Biochemist: The target is a DUF4251 domain-containing protein from Flavobacteriaceae.

Target sequence: MKLRIIMCVFLMFGTFKISAQETDKIKELNYAGNKILVPNNCEAKSEYELLNCNNTDIQWLYLNEEMLKTVPTQFLNQFGSQSIVKKESYFKLKSFNSELTGKKFKLKSDGKVLYRIIVSGVVNKQPLLLNIGTENDITKNSDLNEFLLKFINVE

Starting minibinder: QVVLPPREFAKRQLPMIFDFYRVLRRLMSDKEEILRIFFNFLDVLSEQNGLPEDLVEQVKEKARQ

This is the structural model for those sequences.
Amino acid sequence: MKLRIIMCVFLMFGTFKISAQETDKIKELNYAGNKILVPNNCEAKSEYELLNCNNTDIQWLYLNEEMLKTVPTQFLNQFGSQSIVKKESYFKLKSFNSELTGKKFKLKSDGKVLYRIIVSGVVNKQPLLLNIGTENDITKNSDLNEFLLKFINVE
Amino acid sequence: QVVLPPREFAKRQLPMIFDFYRVLRRLMSDKEEILRIFFNFLDVLSEQNGLPEDLVEQVKEKARQ
């Protein structure tokens, strides 16, 4: 028997294996139809969020036009009423040439500080609520890391 | 725009709601106080946004784990 025959048999067994890696790996986020690559050092659990990536959280919720009128305001009011919120301010940003508006929250407990930017609007004809978490305050583009700059710009 | 059944849309809100739980976990160490604050947040949002009671209970059970 020739070694070539054995190699063909091994290739047939290899081709029948269904690799779970292709069903579980998320390489790109889908942000209102914009494909944004997941950084190599981070892992996405869905195409609608990336959490704990270089001290940054980002996620979004797609809405319809009716929900855009009420859902963001209700969420912002409930979030802002919590005792861990030490400061809130109106906030606006640009996302793919669209203006999103909402609030920036400074969160503090036990000497630990976090920030959340929660804004809403329409991106590429898709109404959404965008939630960004950082450990540093965001007031200008230089405060955004390289990954966040793929989604948003601030003044 | 995509129109989803009300229950499926309610499920899509859960990652945004769970973000508040993760914030509490990052800022605080007392699990009982974290759960009390989160459950109140969840209950108020559920009443205002019409989240189904069975989904609210599933979220609470997951947070307890």

Structural biologist: All structures and outcomes here are predicted by computation, and none is measured.

Biochemist: The first design pairs V23I with Q58R. In helix 1, the binder's V23 rests against target L107 and R116, while Q58 in helix 3 makes no lasting contact.

Structural biologist: The pair is predicted to be very harmful. No reliable binding mode emerges, so contacts cannot explain why.

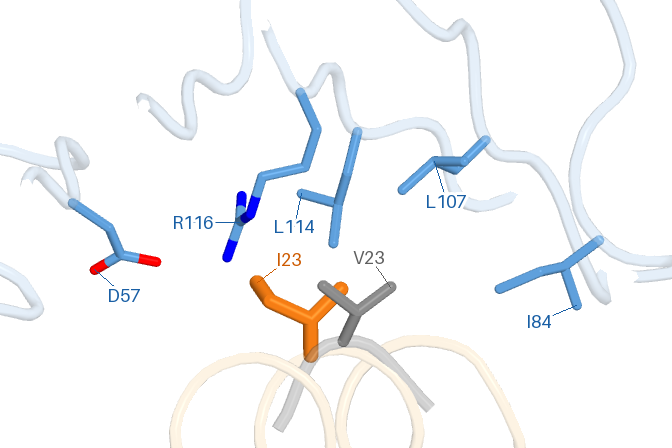
V23I overlaid on the earlier pose near target L107 and R116, with the old side chain gray, the new one orange and target residues blue. Dashes in these pictures mark polar contacts in a single prediction; a bond that most other predictions lack is treated as absent in the text.

Biochemist: What about R22M with Q48H? Binder R22 touches target L51 and forms a salt bridge with D57, close to R116. Q48 in helix 2 grazes target Q74 and Q78.

Structural biologist: The calculation strongly disfavors it. The binder docks differently, with M22 disengaged and H48 brushing target N64, E66 and M67. Losing the charge pair may contribute.

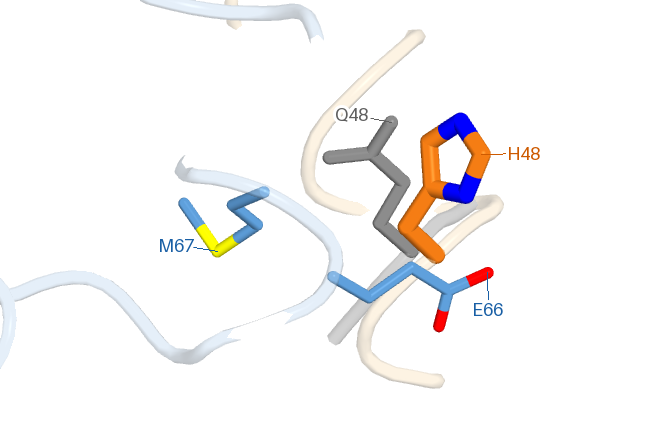
Q48H near target E66 and M67, with the old binder overlaid on the new pose.

Biochemist: And M16Y with R22P? Binder M16 nestles among target Q59, W60, L61, F75, L129 and N131.

Structural biologist: These are strongly disfavored, leaving no trustworthy pose. Tyrosine may crowd that site, or proline may disrupt helix 1.

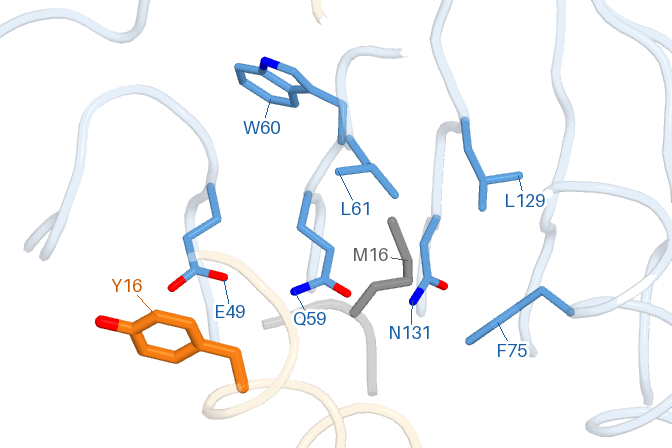
M16Y overlaid on the earlier pose near target Q59, W60, L61 and F75.

Biochemist: How do D19N and F20W fare? Binder D19, though near target D57, forms a salt bridge with R116 and hydrogen-bonds to N131. F20 lies against target F79, Q82 and I84.

Structural biologist: They are predicted to be very harmful. The binder slides, taking N19 to target E49 and W20 to Q59, L61, F75 and L129, much of M16's former site. Either lost charge or added bulk could be responsible.

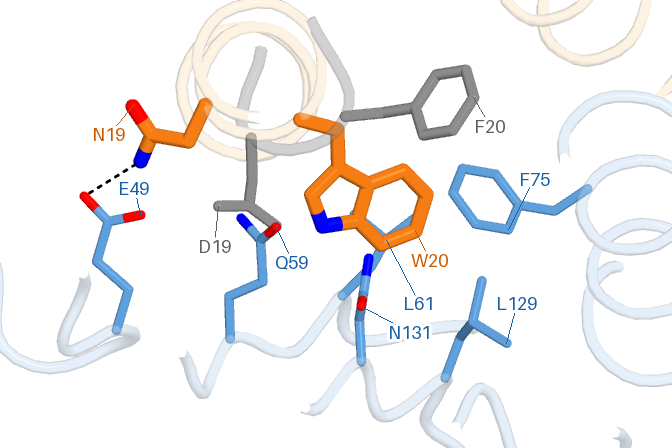
F20W and D19N near target E49, L61 and F75, with the old binder overlaid on the new pose.

Biochemist: Suppose V23I, beside target L107 and R116, comes with E33K, at a helix 2 position with no stable contact?

Structural biologist: That is predicted to be helpful and becomes the incumbent. I23 keeps both neighbors and reaches target F79, while K33 stays free. The extra methyl group plausibly fills hydrophobic space, but the same mutation fares badly alongside Q58R, so its partner matters.

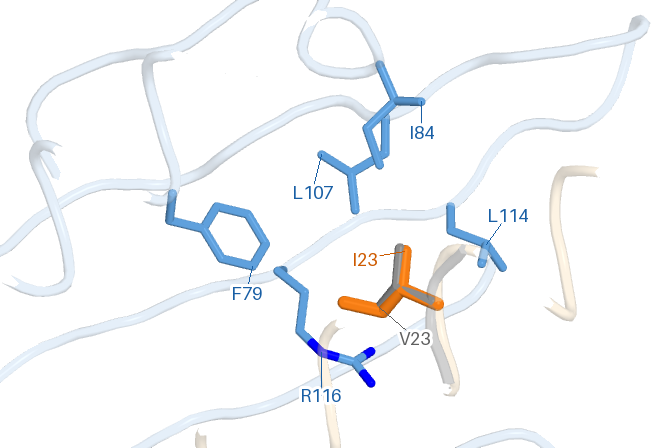
V23I among target F79, L107 and R116.

Biochemist: On that incumbent, what do S29T and Q58R do? Binder S29, in a loop, skims target D110, and Q58 is off the interface.

Structural biologist: The calculation comes out heavily against them. The pose changes and neither new residue engages the target, leaving the cause unclear.

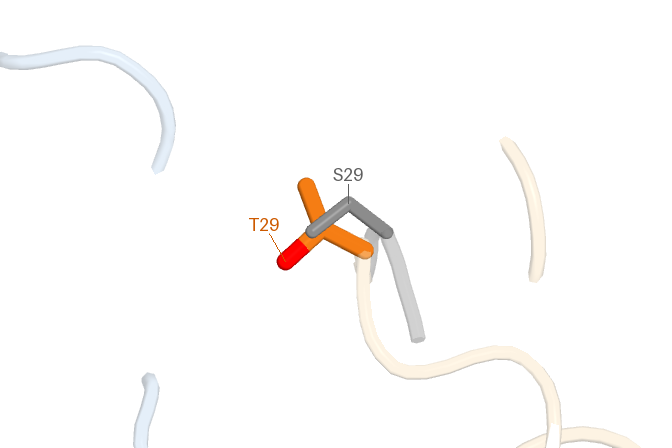
S29T, with the old binder overlaid on the new pose and no target residue close enough to draw.

Biochemist: Take D19H with Q48A. Binder D19 now touches target Q59 besides bonding to R116 and N131, and Q48 just reaches target Q74.

Structural biologist: This design is strongly disfavored. In a different pose, H19 meets target Y48, E49 and the W60 backbone, and A48 meets E66. Both replacements of D19 accompany a displaced binder, suggesting that its carboxylate helps position helix 1.

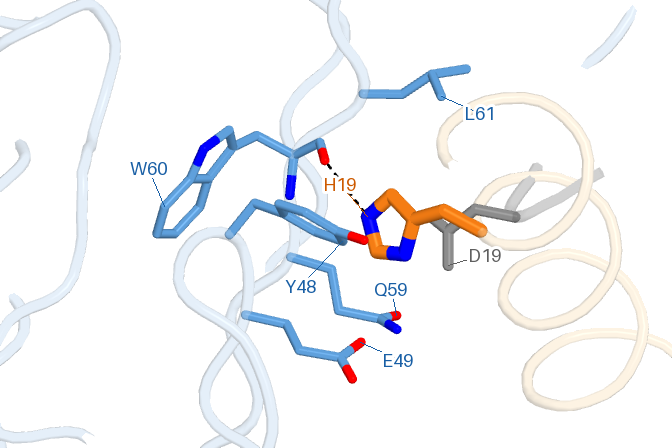
D19H near target Y48, E49 and W60, with the old binder overlaid on the new pose.

Biochemist: What of P15Y and I37L? Binder P15 lightly touches target E49 and Q59, and I37 in helix 2 grazes Q82.

Structural biologist: Together they are predicted to be very harmful. L37 engages target Q78, but Y15 finds no partner, and the shifted binder loses M16's hold on target Q59 and F75. Perhaps tyrosine is too large here.

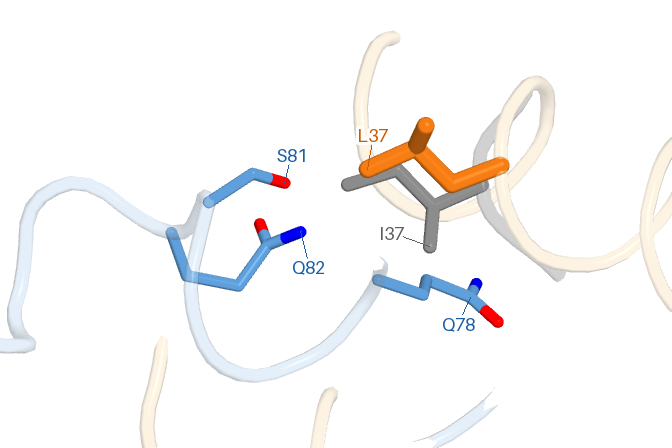
I37L near target Q78 and Q82, with the old binder overlaid on the new pose.

Biochemist: How about Q13F with Q58R? Binder Q13 only brushes target L61, and Q58 has no regular partner.

Structural biologist: The calculation favors this design, making it the incumbent. F13 settles against target L61, V71 and F75, a hydrophobic patch that probably suits a ring better than an amide. Binder V2 also gains a backbone hydrogen bond to target Q126. R58 remains unengaged, so F13 is the likelier contributor, though it is not isolated.

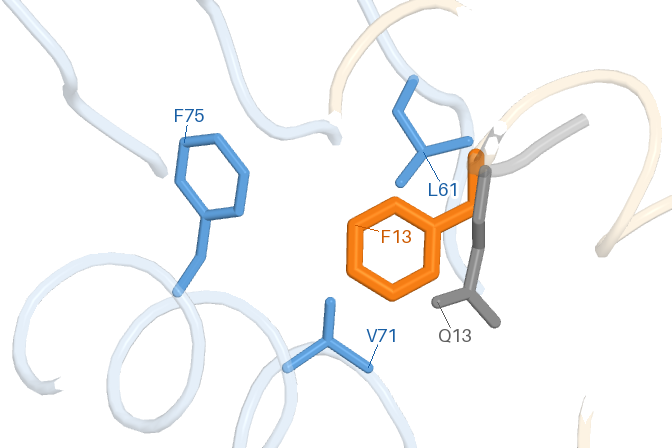
Q13F against target L61, V71 and F75.

Biochemist: Then F9Y with N49D? Binder F9 covers target L61, L63 and M67, and N49 in helix 2 hydrogen-bonds to Q74.

Structural biologist: A large loss is predicted, so the pair is disfavored. Y9 retains only target M67, D49 hydrogen-bonds to Q78 instead, and the binder's N-terminus loses contacts. A hydroxyl may sit poorly among those nonpolar side chains.

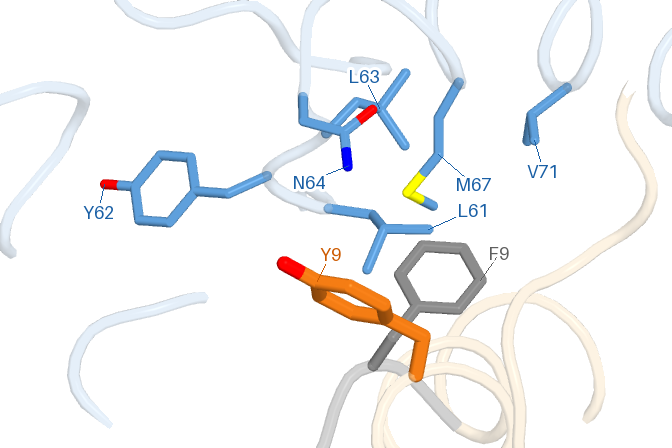
F9Y near target L61, L63 and M67.

Biochemist: What happens with M16I and Q48S? Binder M16 occupies the site around target W60 and F75, and Q48 now leans on target Q74.

Structural biologist: They are predicted to be harmless but bring no clear gain, so the incumbent stays. I16 keeps methionine's neighbors except target N131, and S48 scarcely reaches Q74. A similarly sized hydrophobic residue apparently suffices at 16.

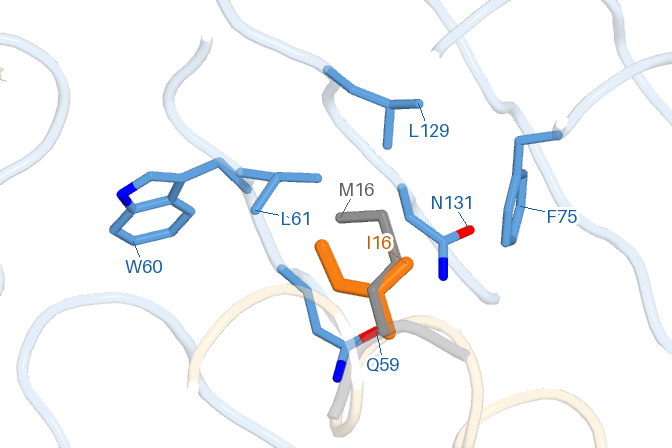
M16I among target Q59, W60, L61, F75 and L129.

Biochemist: And F13N with P15L? Binder F13 contacts target L61, V71 and F75, and P15's backbone hydrogen-bonds to Q59.

Structural biologist: These are heavily disfavored, with no dependable pose. Asparagine presumably gives up the hydrophobic packing, and leucine may add crowding.

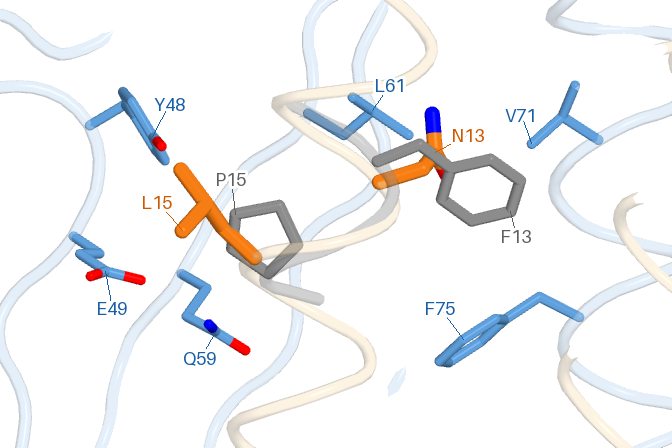
F13N and P15L overlaid on the earlier pose near target Q59, L61, V71 and F75.

Biochemist: Consider F9S with N49T, replacing the binder's ring on target L61, L63 and M67 and its hydrogen bond to Q74.

Structural biologist: The predicted effect is very harmful. S9 loses the patch, T49 only grazes target Q74, and binder V2 lets go again. Position 9 seems to want a nonpolar ring, although both designs altering it also replace N49.

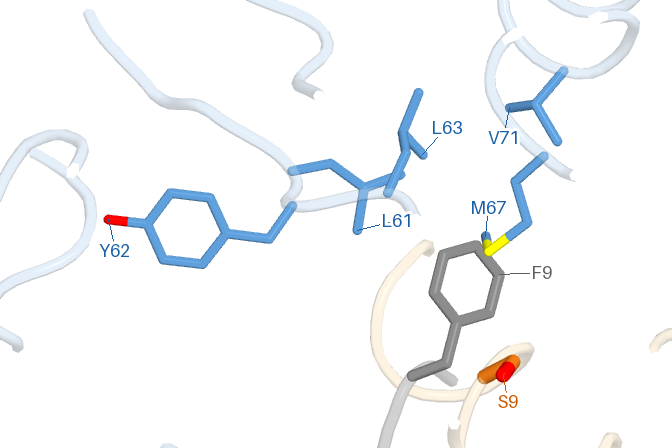
F9S near target L61, L63 and M67.

Biochemist: What about L4W and R12K? Binder L4, in the N-terminal loop, has no consistent contact, while R12 lies along target Y48.

Structural biologist: The calculation strongly disfavors them and cannot place the binder with confidence. Lysine may match the tyrosine ring less well than arginine's flat guanidinium does, but tryptophan's bulk is another possible cause.

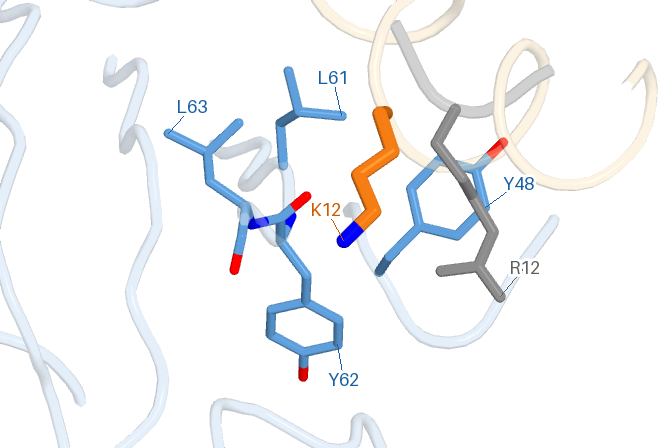
R12K overlaid on the earlier pose near target Y48.

Biochemist: How do P15A and F18Y compare? Binder P15 has that backbone bond to target Q59, and F18 makes no sustained contact.

Structural biologist: They are predicted to be helpful, giving a new incumbent. A15 keeps the bond and Y18 stays off the target. Binder Q1 and L4 gain contacts with target Q126 and Y62, respectively, while R22 and R26 lose their salt bridges to D57. Alanine may regularize the helix while staying small, but the contacts offer no clear explanation.

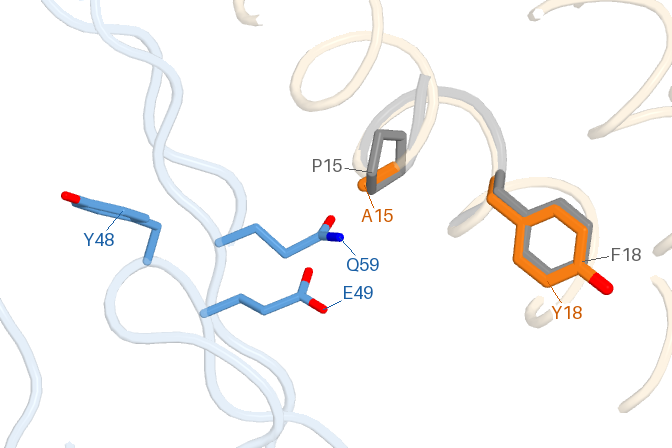
P15A and F18Y near target Y48, E49 and Q59.

Biochemist: And I37L with V44I? In helix 2, binder I37 skims target Q82 and V44 rests on Q78.

Structural biologist: This looks harmless in the calculation, with no real advantage, and the incumbent stands. L37 loses its faint contact and I44 stays on target Q78. That tolerance points toward P15Y as the trouble in the earlier I37L design.

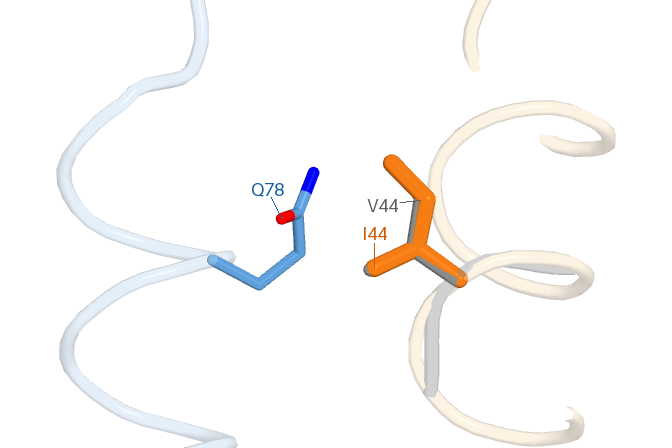
V44I beside target Q78.

Biochemist: Which design is best overall?

Structural biologist: The one carrying Q13F, P15A, F18Y, V23I, E33K and Q58R. It is strongly favored over the start, with a confidently predicted interface.

Its sequence is: QVVLPPREFAKRFLAMIYDFYRILRRLMSDKEKILRIFFNFLDVLSEQNGLPEDLVERVKEKARQ

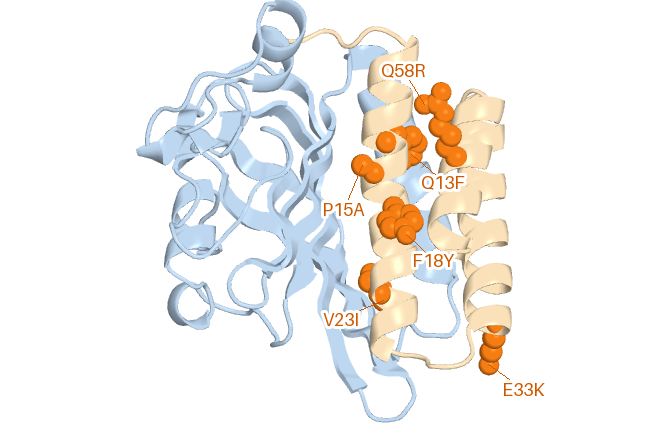
The whole final complex, with the target pale blue, the binder pale orange and side chains differing from the start as orange spheres.

Biochemist: So what does this target want from a binder?

Structural biologist: The predictions favor a hydrophobic face along helix 1. Binder F9 and F13 cover the target's L61, M67, V71 and F75 region, and methionine or isoleucine at 16 fits beside W60 and L129. Binder F20, I23 and L27 continue across target F79, I84, L107 and L114. From helix 2, F41 and L45 add packing against target F75 and Q78, while the N-terminal loop lies along target Y62 and Q126.

Among polar contacts, the favored designs keep binder D19 paired with target R116 and N131, R12 on target Y48, and N49 bonded to target Q74. In the best design, binder R26 pairs with target E135, and the salt bridges to D57 appear dispensable. Position 15 does best small, as alanine.

The predictions argue against polar replacements at 9 and 13, larger side chains at 15, 16 and 20, proline at 22, and losing the negative charge at 19. Because mutations come in pairs, each of these preferences remains an inference.